# Design review: a minibinder for HypA

The target was the hydrogenase maturation nickel metallochaperone HypA, from Pseudomonadota.

Target sequence: MHEQHLMQDVMRQIESVASREQAGEILRVRVWLGALSHFSAASFTEHFRRLAAGSCMQNASLELTKSEDIHHPDAQGVIIESIDVSPPVAGREDTKMTCSRSREC

Starting binder sequence: RRIGRLALIPSPDNGFLAFYYREDEDGEPAWEPVAYYDSGNEVEVRRLPDSDRWEVLLNGRPIAYLRRRR

Predicted starting complex, target first:
């Protein structure tokens, strides 16, 4: 359960940054996993796919690197190295999953 | 297009603190906290003088260091 809660937080943080940058869909996420992080490449991928369904990341490809250097200064953490995004589609805010915060009740 | 880099640092509260890496118009690097919903915690990032390191403070206490990423 610990990894699932952490993964939910990772996804939320990615969406938050993409929303700030007014992104459309997320197309690719490149991730570096610290050697002492709570994730293996397999576990990160499993949780990412599960949680991405129905979100702006549902079609994103995932590139992972798992570090083996326990002495790395970032060994306990996770680095999202880059996020590739599409622009938001003008005039079509209600037709797809986007990370942009453009919808109001 | 490509959005820059996020660093996710373990939080004492069983989550991650997230920081977004940017370069300003002068090429100066900066780590900025990502917004934290429902948190009672105060997160600050400050660059250490004459270094490529940033200190992360949680409620006034240093808990981690970030580095320049190439």
């Amino acid at each position: 359960m610990h990894e699932q809660h952490l993964m939910q937080d990772v996804m939320r943080q990615i969406e938050s940054v993409a929303s700030r940058e007014q992104a459309g869909e997320i197309l690719r996420v490149r991730v570096w996993l610290g050697a002492l992080s709570h994730f293996s490449a397999a576990s990160f991928t499993e949780h990412f796919r599960r949680l991405a369904a129905g979100s702006c990341m549902q079609n994103a490809s995932l590139e992972l690197t798992k570090s083996e250097d326990i002495h790395h200064p970032d060994a306990q953490g996770v680095i999202i190295e880059s996020i590739d995004v599409s622009p938001p589609v003008a005039g079509r805010e209600d037709t797809k999953m986007t990370c942009s915060r453009s919808r109001e009740c | 297009r490509r959005i820059g880099r996020l660093a996710l640092i373990p939080s004492p509260d069983n989550g991650f603190l997230a920081f977004y890496y940017r370069e300003d118009e002068d090429g100066e690097p900066a780590w900025e906290p990502v917004a934290y919903y429902d948190s009672g915690n105060e997160v600050e990032v400050r660059r250490l003088p004459d270094s490529d390191r940033w200190e992360v403070l949680l409620n006034g206490r240093p808990i981690a260091y970030l580095r320049r990423r190439r």

All structures and binding effects described here were inferred by computation, not observed in experiments.

## 1. Binder positions 16, 18 and 20

This variant changed the binder's third strand: Phe16 to Ile, Ala18 to Leu and Tyr20 to Phe. Phe16 had rested against target Leu6, Val10, Phe39 and Val78, its backbone hydrogen-bonded to Asp9. Ala18 had touched target Gln13, while Tyr20 had lain against target Val17 and hydrogen-bonded to Glu21.

The predicted consequence was that binding worsened greatly, and the starting design remained the baseline. No reliable bound structure emerged. Losing an aromatic ring, crowding a small site or removing a hydroxyl could each have been responsible.

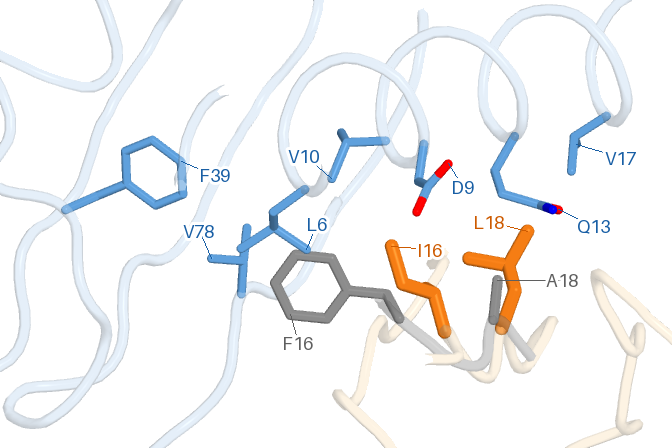
Phe16 to Ile and Ala18 to Leu near target Leu6, Val10, Gln13 and Phe39, with old side chains gray, new ones orange and target residues blue. Dashes in these pictures mark polar contacts in a single prediction; some don't hold up in repeat predictions, and the text doesn't count them.

## 2. Binder position 32

Glu32 to Gly removed a side chain on the binder's fourth strand that had formed a salt bridge with target Arg20.

With this swap, predicted affinity fell. Gly32 made no lasting target contact, and binder Tyr20 lost its hydrogen bond to target Glu21. The missing charge pair probably mattered, although glycine may also have loosened the strand.

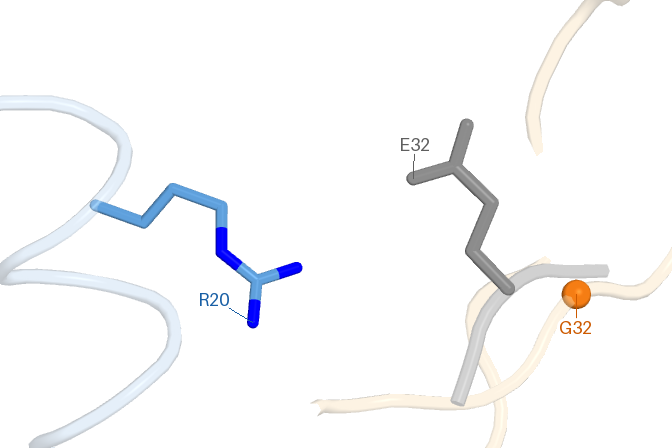
Glu32 to Gly beside target Arg20.

## 3. Binder position 34

Val34 to Ile enlarged a binder loop residue that had leaned on Val17 in a target helix.

After the swap, computed affinity roughly held, and the baseline kept valine. Ile34 only grazed target Gln13, Ser16 and Val17, so its extra carbon apparently added little useful packing.

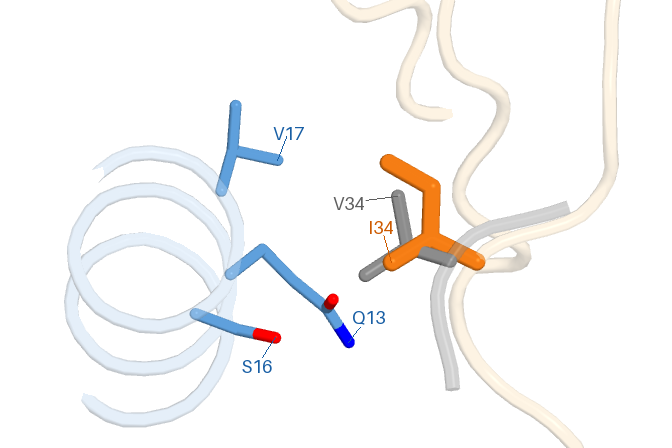
Val34 to Ile with target Gln13, Ser16 and Val17.

## 4. Binder positions 8 and 15

The swaps were Leu8 to Ile and Gly15 to Arg. Leu8, on the binder's second strand, had contacted target Val10, Gln13, Val78 and Ile80, and paired with the Val78 backbone. Gly15, on the third strand, had brushed target Leu6 and Asp9.

For this pair, the prediction was that binding worsened. Ile8 kept the backbone pairing but packed only against target Val10. Arg15 found no stable partner, and binder Phe16 lost touch with target Phe39. Isoleucine branches closer to the backbone than leucine and may have filled the site less well, though the arginine could also have contributed.

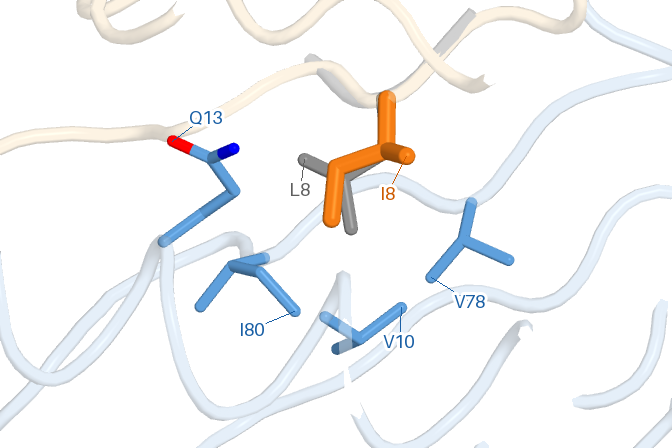
Leu8 to Ile among target Val10, Gln13, Val78 and Ile80.

## 5. Binder positions 10 and 37

This variant combined Pro10 to His with Tyr37 to Trp. Pro10, on the binder's second strand, had sat against target Gln76. Tyr37, in a loop, had made no consistent target contact.

With these swaps, expected affinity fell sharply, and the complex could not be modelled with confidence. Losing proline's backbone constraint might have disturbed the strand, or tryptophan might have strained the binder's own fold.

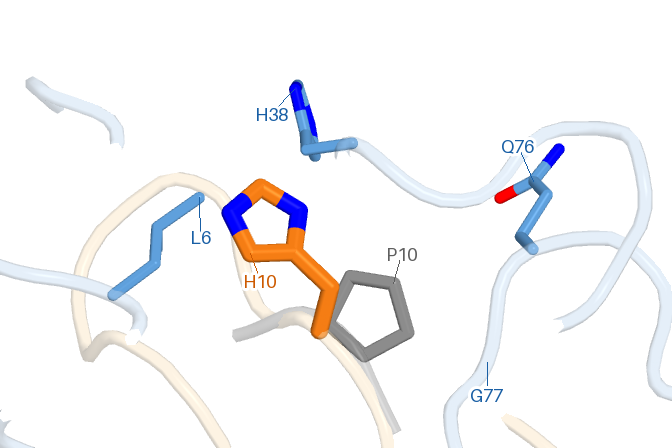
Pro10 to His near target Leu6, His38, Gln76 and Gly77.

## 6. Binder position 34

Val34 to Leu returned to the binder loop residue that had rested on target Val17.

As a result, predicted affinity increased, and this variant became the baseline. Leu34 lightly touched target Gln13, Val17 and Arg20, while binder Arg22 came near the like-charged target Arg20. These contacts did not readily explain the gain. Since isoleucine had made little difference, leucine's shape probably mattered more than its size.

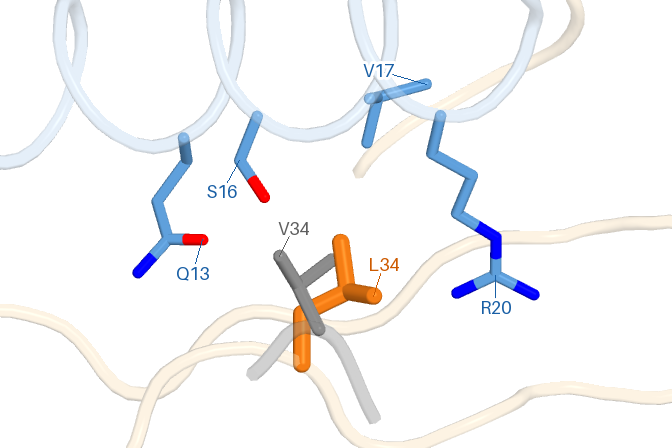
Val34 to Leu with target Gln13, Ser16, Val17 and Arg20.

## 7. Binder positions 6 and 14

The swaps were Leu6 to Ile and Asn14 to Asp. On the binder's second strand, Leu6 had contacted target Gln13, Ile14, Val17 and Ile80, and paired with the Ile80 backbone. On the third, Asn14 had touched target His2.

The modelled consequence was that binding improved, and both swaps entered the baseline. Ile6 retained the pairing and all the packing except that with target Gln13, while Asp14 had no steady partner. Binder Arg5, Arg67 and Arg70 gained contact with target Ile79, Pro73 and Trp32, respectively. Isoleucine favors strand geometry and may have steadied the paired edge, but neither swap was tested alone.

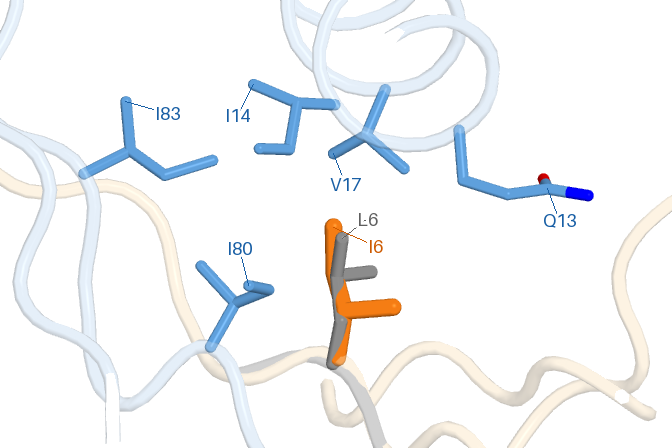
Leu6 to Ile among target Gln13, Ile14, Val17, Ile80 and Ile83.

## 8. Binder position 4

Gly4 to Tyr placed a ring between the binder's first and second strands, where glycine had skimmed the target strand from Ile80 to Ile83.

With this single swap, predicted affinity fell steeply, leaving no credible binding arrangement. The site probably lacked room for the ring, or required a backbone bend that glycine adopts most easily.

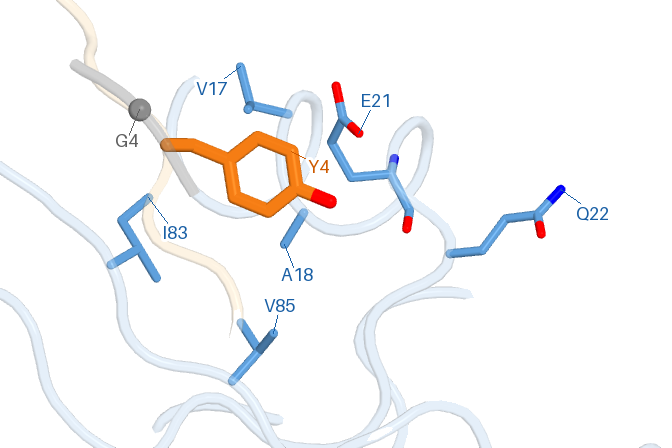
Gly4 to Tyr, laid onto the earlier design's pose, near target Val17, Ala18, Glu21, Ile83 and Val85.

## 9. Binder positions 18, 20 and 32

This variant combined Ala18 to Leu, Tyr20 to Phe and Glu32 to Gln. Binder Ala18 had touched target Gln13. Tyr20 had contacted target Val17, Arg20 and Glu21, hydrogen-bonding to the last, and Glu32 had formed its salt bridge with target Arg20.

As a result of these swaps, computed affinity decreased greatly, and the binder's placement became uncertain. The chemistry for both polar links was removed or weakened, but crowding by Leu18 was an equally plausible cause.

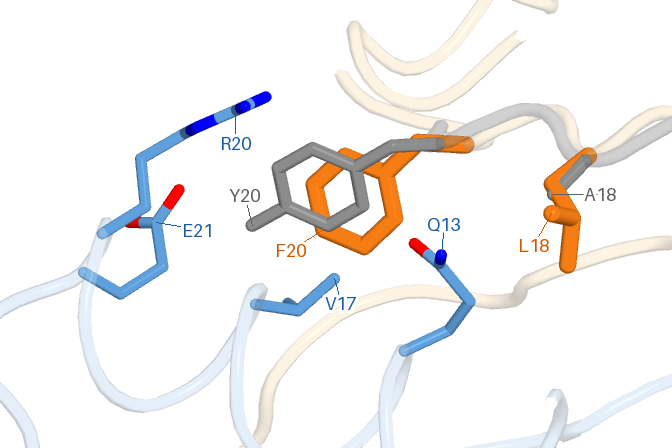
Tyr20 to Phe and Ala18 to Leu beside target Gln13, Val17, Arg20 and Glu21.

## 10. Binder positions 5 and 67

The swaps were Arg5 to Tyr and Arg67 to Val. The binder's loop residue Arg5 had touched target Ile79 and formed a salt bridge with Glu81. Arg67, on the seventh strand, had lain against target Pro73.

Here the prediction was that binding worsened. Tyr5 still touched target Glu81, without the salt bridge, and Val67 stayed against Pro73. Binder Arg70 lost target Trp32 and Ile79, although binder Leu8 and Phe16 gained contacts with target Gln13 and Asp9, respectively. The binder may have shifted unfavorably, with neither swap clearly responsible.

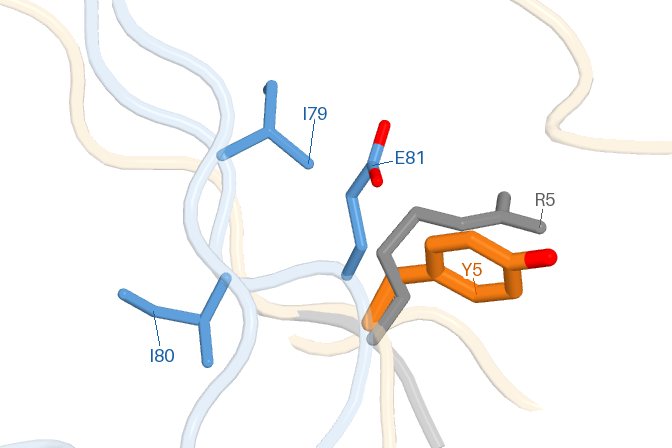
Arg5 to Tyr beside target Ile79, Ile80 and Glu81.

## 11. Binder positions 5, 6 and 16

This variant made Arg5 to Trp, Ile6 to Val and Phe16 to Asn. Binder Arg5 had engaged target Ile79 and Glu81, Ile6 had packed against target Ile14, Val17 and Ile80, and Phe16 had covered target Leu6 and Val10.

With these swaps, expected affinity fell heavily, and no dependable complex was obtained. Shrinking one hydrophobic anchor and making another polar probably weakened the core, though the bulky tryptophan could also have interfered.

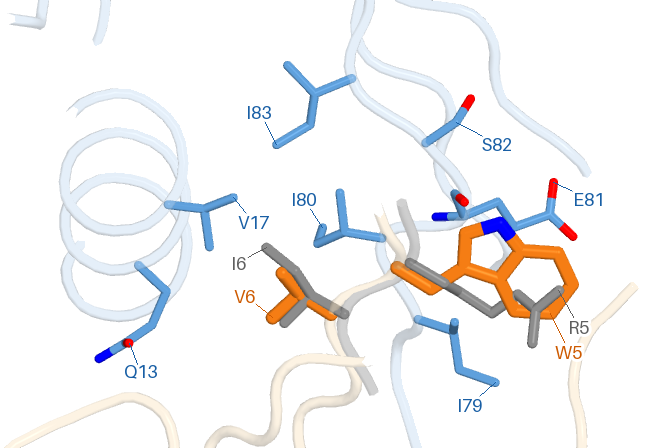
Ile6 to Val and Arg5 to Trp near target Val17, Ile79, Ile80 and Glu81.

## 12. Binder positions 1 and 2

Arg1 to Glu and Arg2 to Glu reversed the charges on the binder's first strand. Arg1 had hydrogen-bonded to the target Glu21 backbone and had both packed and paired with Val85. Arg2 had touched target Ser82 and formed a salt bridge with Asp84, close to Arg30.

As a result, predicted affinity decreased. Glu1 retained only the backbone pairing with target Val85. Glu2 still touched target Ser82 but now faced Asp84 with a like charge. Repulsion and the loss of Arg1's side-chain contacts were the likely causes.

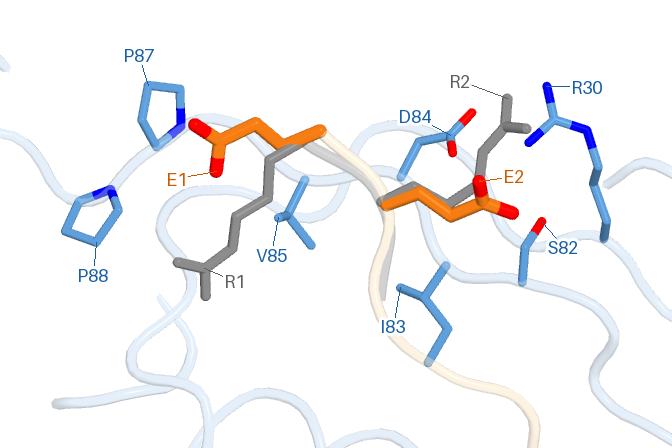
Arg1 to Glu and Arg2 to Glu with target Arg30, Ser82, Asp84 and Val85.

## 13. Binder positions 4 and 16

The swaps were Gly4 to Lys and Phe16 to Tyr. Binder Gly4 had lain lightly along target Ile80 to Ile83, and Phe16 against target Leu6 and Val10.

The computed consequence was that binding worsened severely, with no trustworthy docking arrangement. Replacing Gly4 may have sufficed, as it had with tyrosine, so the effect of adding a hydroxyl at position 16 remained unresolved.

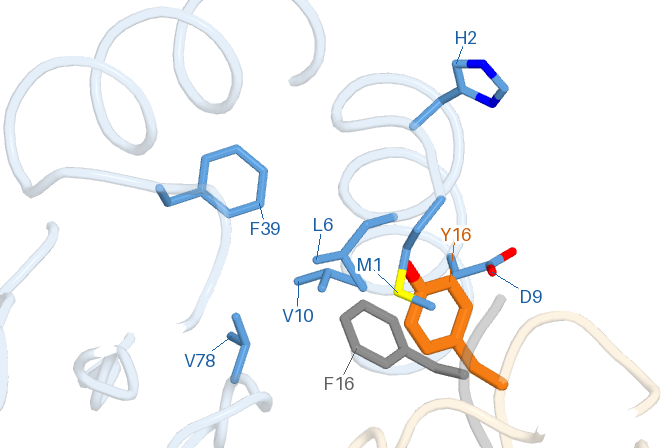
Phe16 to Tyr near target Leu6, Asp9, Val10, Phe39 and Val78.

## 14. Binder positions 1, 8 and 18

This variant combined Arg1 to Val, Leu8 to Arg and Ala18 to Leu. Binder Arg1 had engaged target Glu21 and Val85, Leu8 had nestled among target Val10, Val78 and Ile80, and Ala18 had touched target Gln13.

With these swaps, predicted affinity fell a long way, and no convincing complex formed in the model. Burying arginine among hydrophobic residues was a likely cause. However, every variant carrying Leu18 had fared this badly, always alongside other swaps.

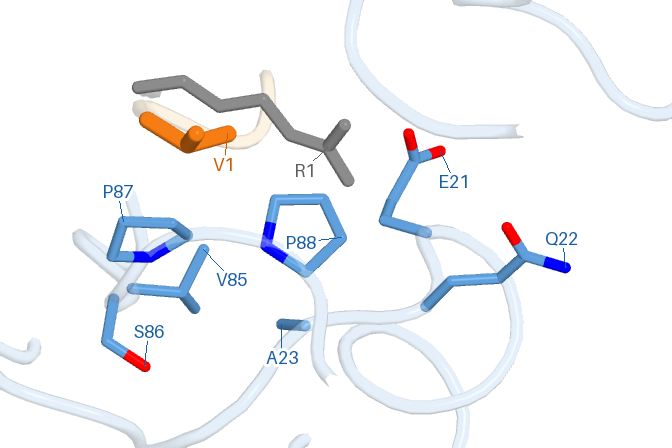
Arg1 to Val near target Glu21, Gln22, Ala23 and Val85.

## 15. Binder positions 5, 42 and 70

The swaps, all in binder loop regions, were Arg5 to Pro, Glu42 to Arg and Arg70 to Gln. Arg5 and Arg70 had each touched target Ile79 and formed a salt bridge with Glu81, and Arg70 had also reached Trp32. Glu42 had no regular target contact.

As a result, expected affinity increased, and all three swaps joined the baseline. Pro5 rested against target Glu81, while Arg42 and Gln70 made no lasting contact. The salt bridges to Glu81 were therefore dispensable in this combination. Proline may have stiffened the loop in a suitable shape, but the contacts alone did not explain the gain.

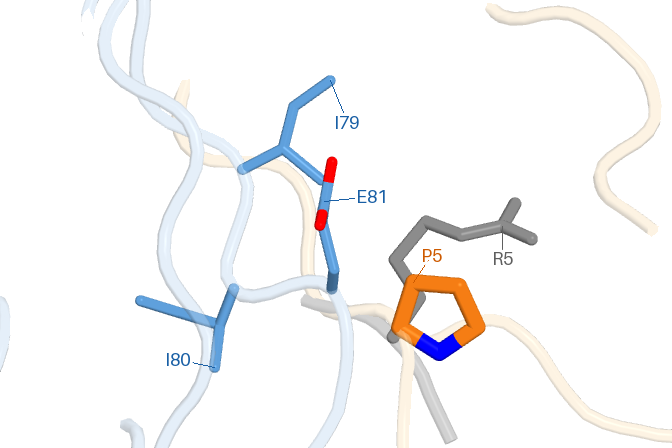
Arg5 to Pro beside target Ile79, Ile80 and Glu81.

## 16. Binder positions 35 and 38

Ala35 to Glu and Asp38 to Pro altered binder loop residues. Ala35 had only brushed target Gln13, and Asp38 had no steady partner.

The prediction was that binding roughly held, and neither swap was carried forward. Glu35 still grazed target Gln13 and Pro38 stayed unengaged, suggesting that both positions were peripheral.

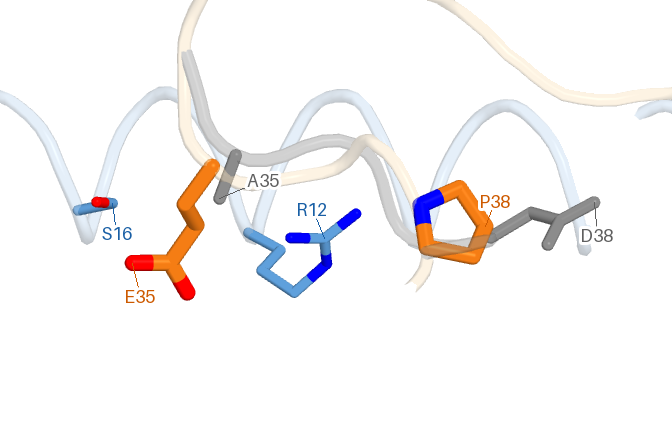
Ala35 to Glu and Asp38 to Pro near target Arg12 and Ser16.

## 17. Binder position 10

Pro10 to Tyr replaced the residue on the binder's second strand that had sat against target Gln76.

With this swap, modelled affinity fell. Tyr10 contacted target Leu6 instead, and binder Leu8 regained target Gln13. These contacts apparently did not make up for losing proline's fit or rigidity, consistent with the earlier histidine variant.

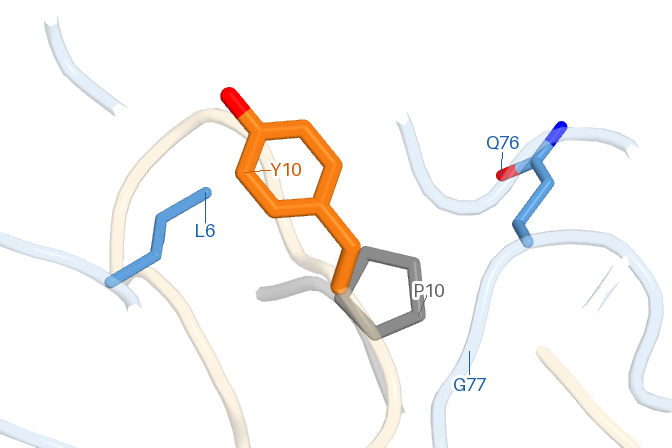
Pro10 to Tyr with target Leu6, Gln76 and Gly77.

## The final design

Variant 15 was the best overall, with a confidently modelled interface and far better predicted binding than the start. It carried Val34 to Leu, Leu6 to Ile, Asn14 to Asp, Arg5 to Pro, Glu42 to Arg and Arg70 to Gln.

Final binder sequence: RRIGPIALIPSPDDGFLAFYYREDEDGEPAWEPLAYYDSGNRVEVRRLPDSDRWEVLLNGRPIAYLRRRQ

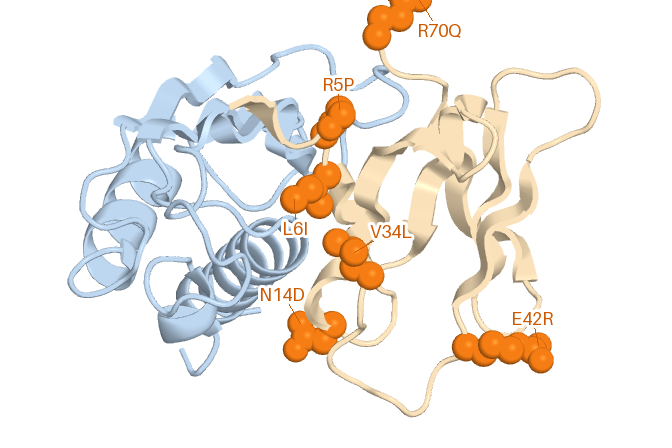
The final complex, with the target pale blue, the binder pale orange and side chains that differ from the start as orange spheres.

## What the predictions favored against HypA

The predictions favored pairing along the target's strand edge, with the backbones of binder Arg1, Ile3, Ile6 and Leu8 bonded to target Val85, Ile83, Ile80 and Val78, respectively. They also favored hydrophobic cover for the adjoining surface: binder Ile3 against target Val85, Ile6 against Val17 and Ile80, Leu8 against Val10, Val78 and Ile80, and Phe16 against Leu6, Val10 and Phe39.

Along the target helix, the preferred binder had a small Ala18 at target Gln13, the Tyr20 hydroxyl at Glu21, an acidic Glu32 at Arg20, and Leu34 over Gln13 and Val17. Glycine at binder position 4 and proline at 10 were worth keeping, and proline at 5 suited the best combination.

The predictions argued against bulky side chains at binder positions 4 and 10, removing the Glu32 side chain, and making positions 1 and 2 both acidic. Rings at 5, a charge at 8, leucine at 18 and replacements for Phe16 or Tyr20 also looked risky, although each was tested only in combination.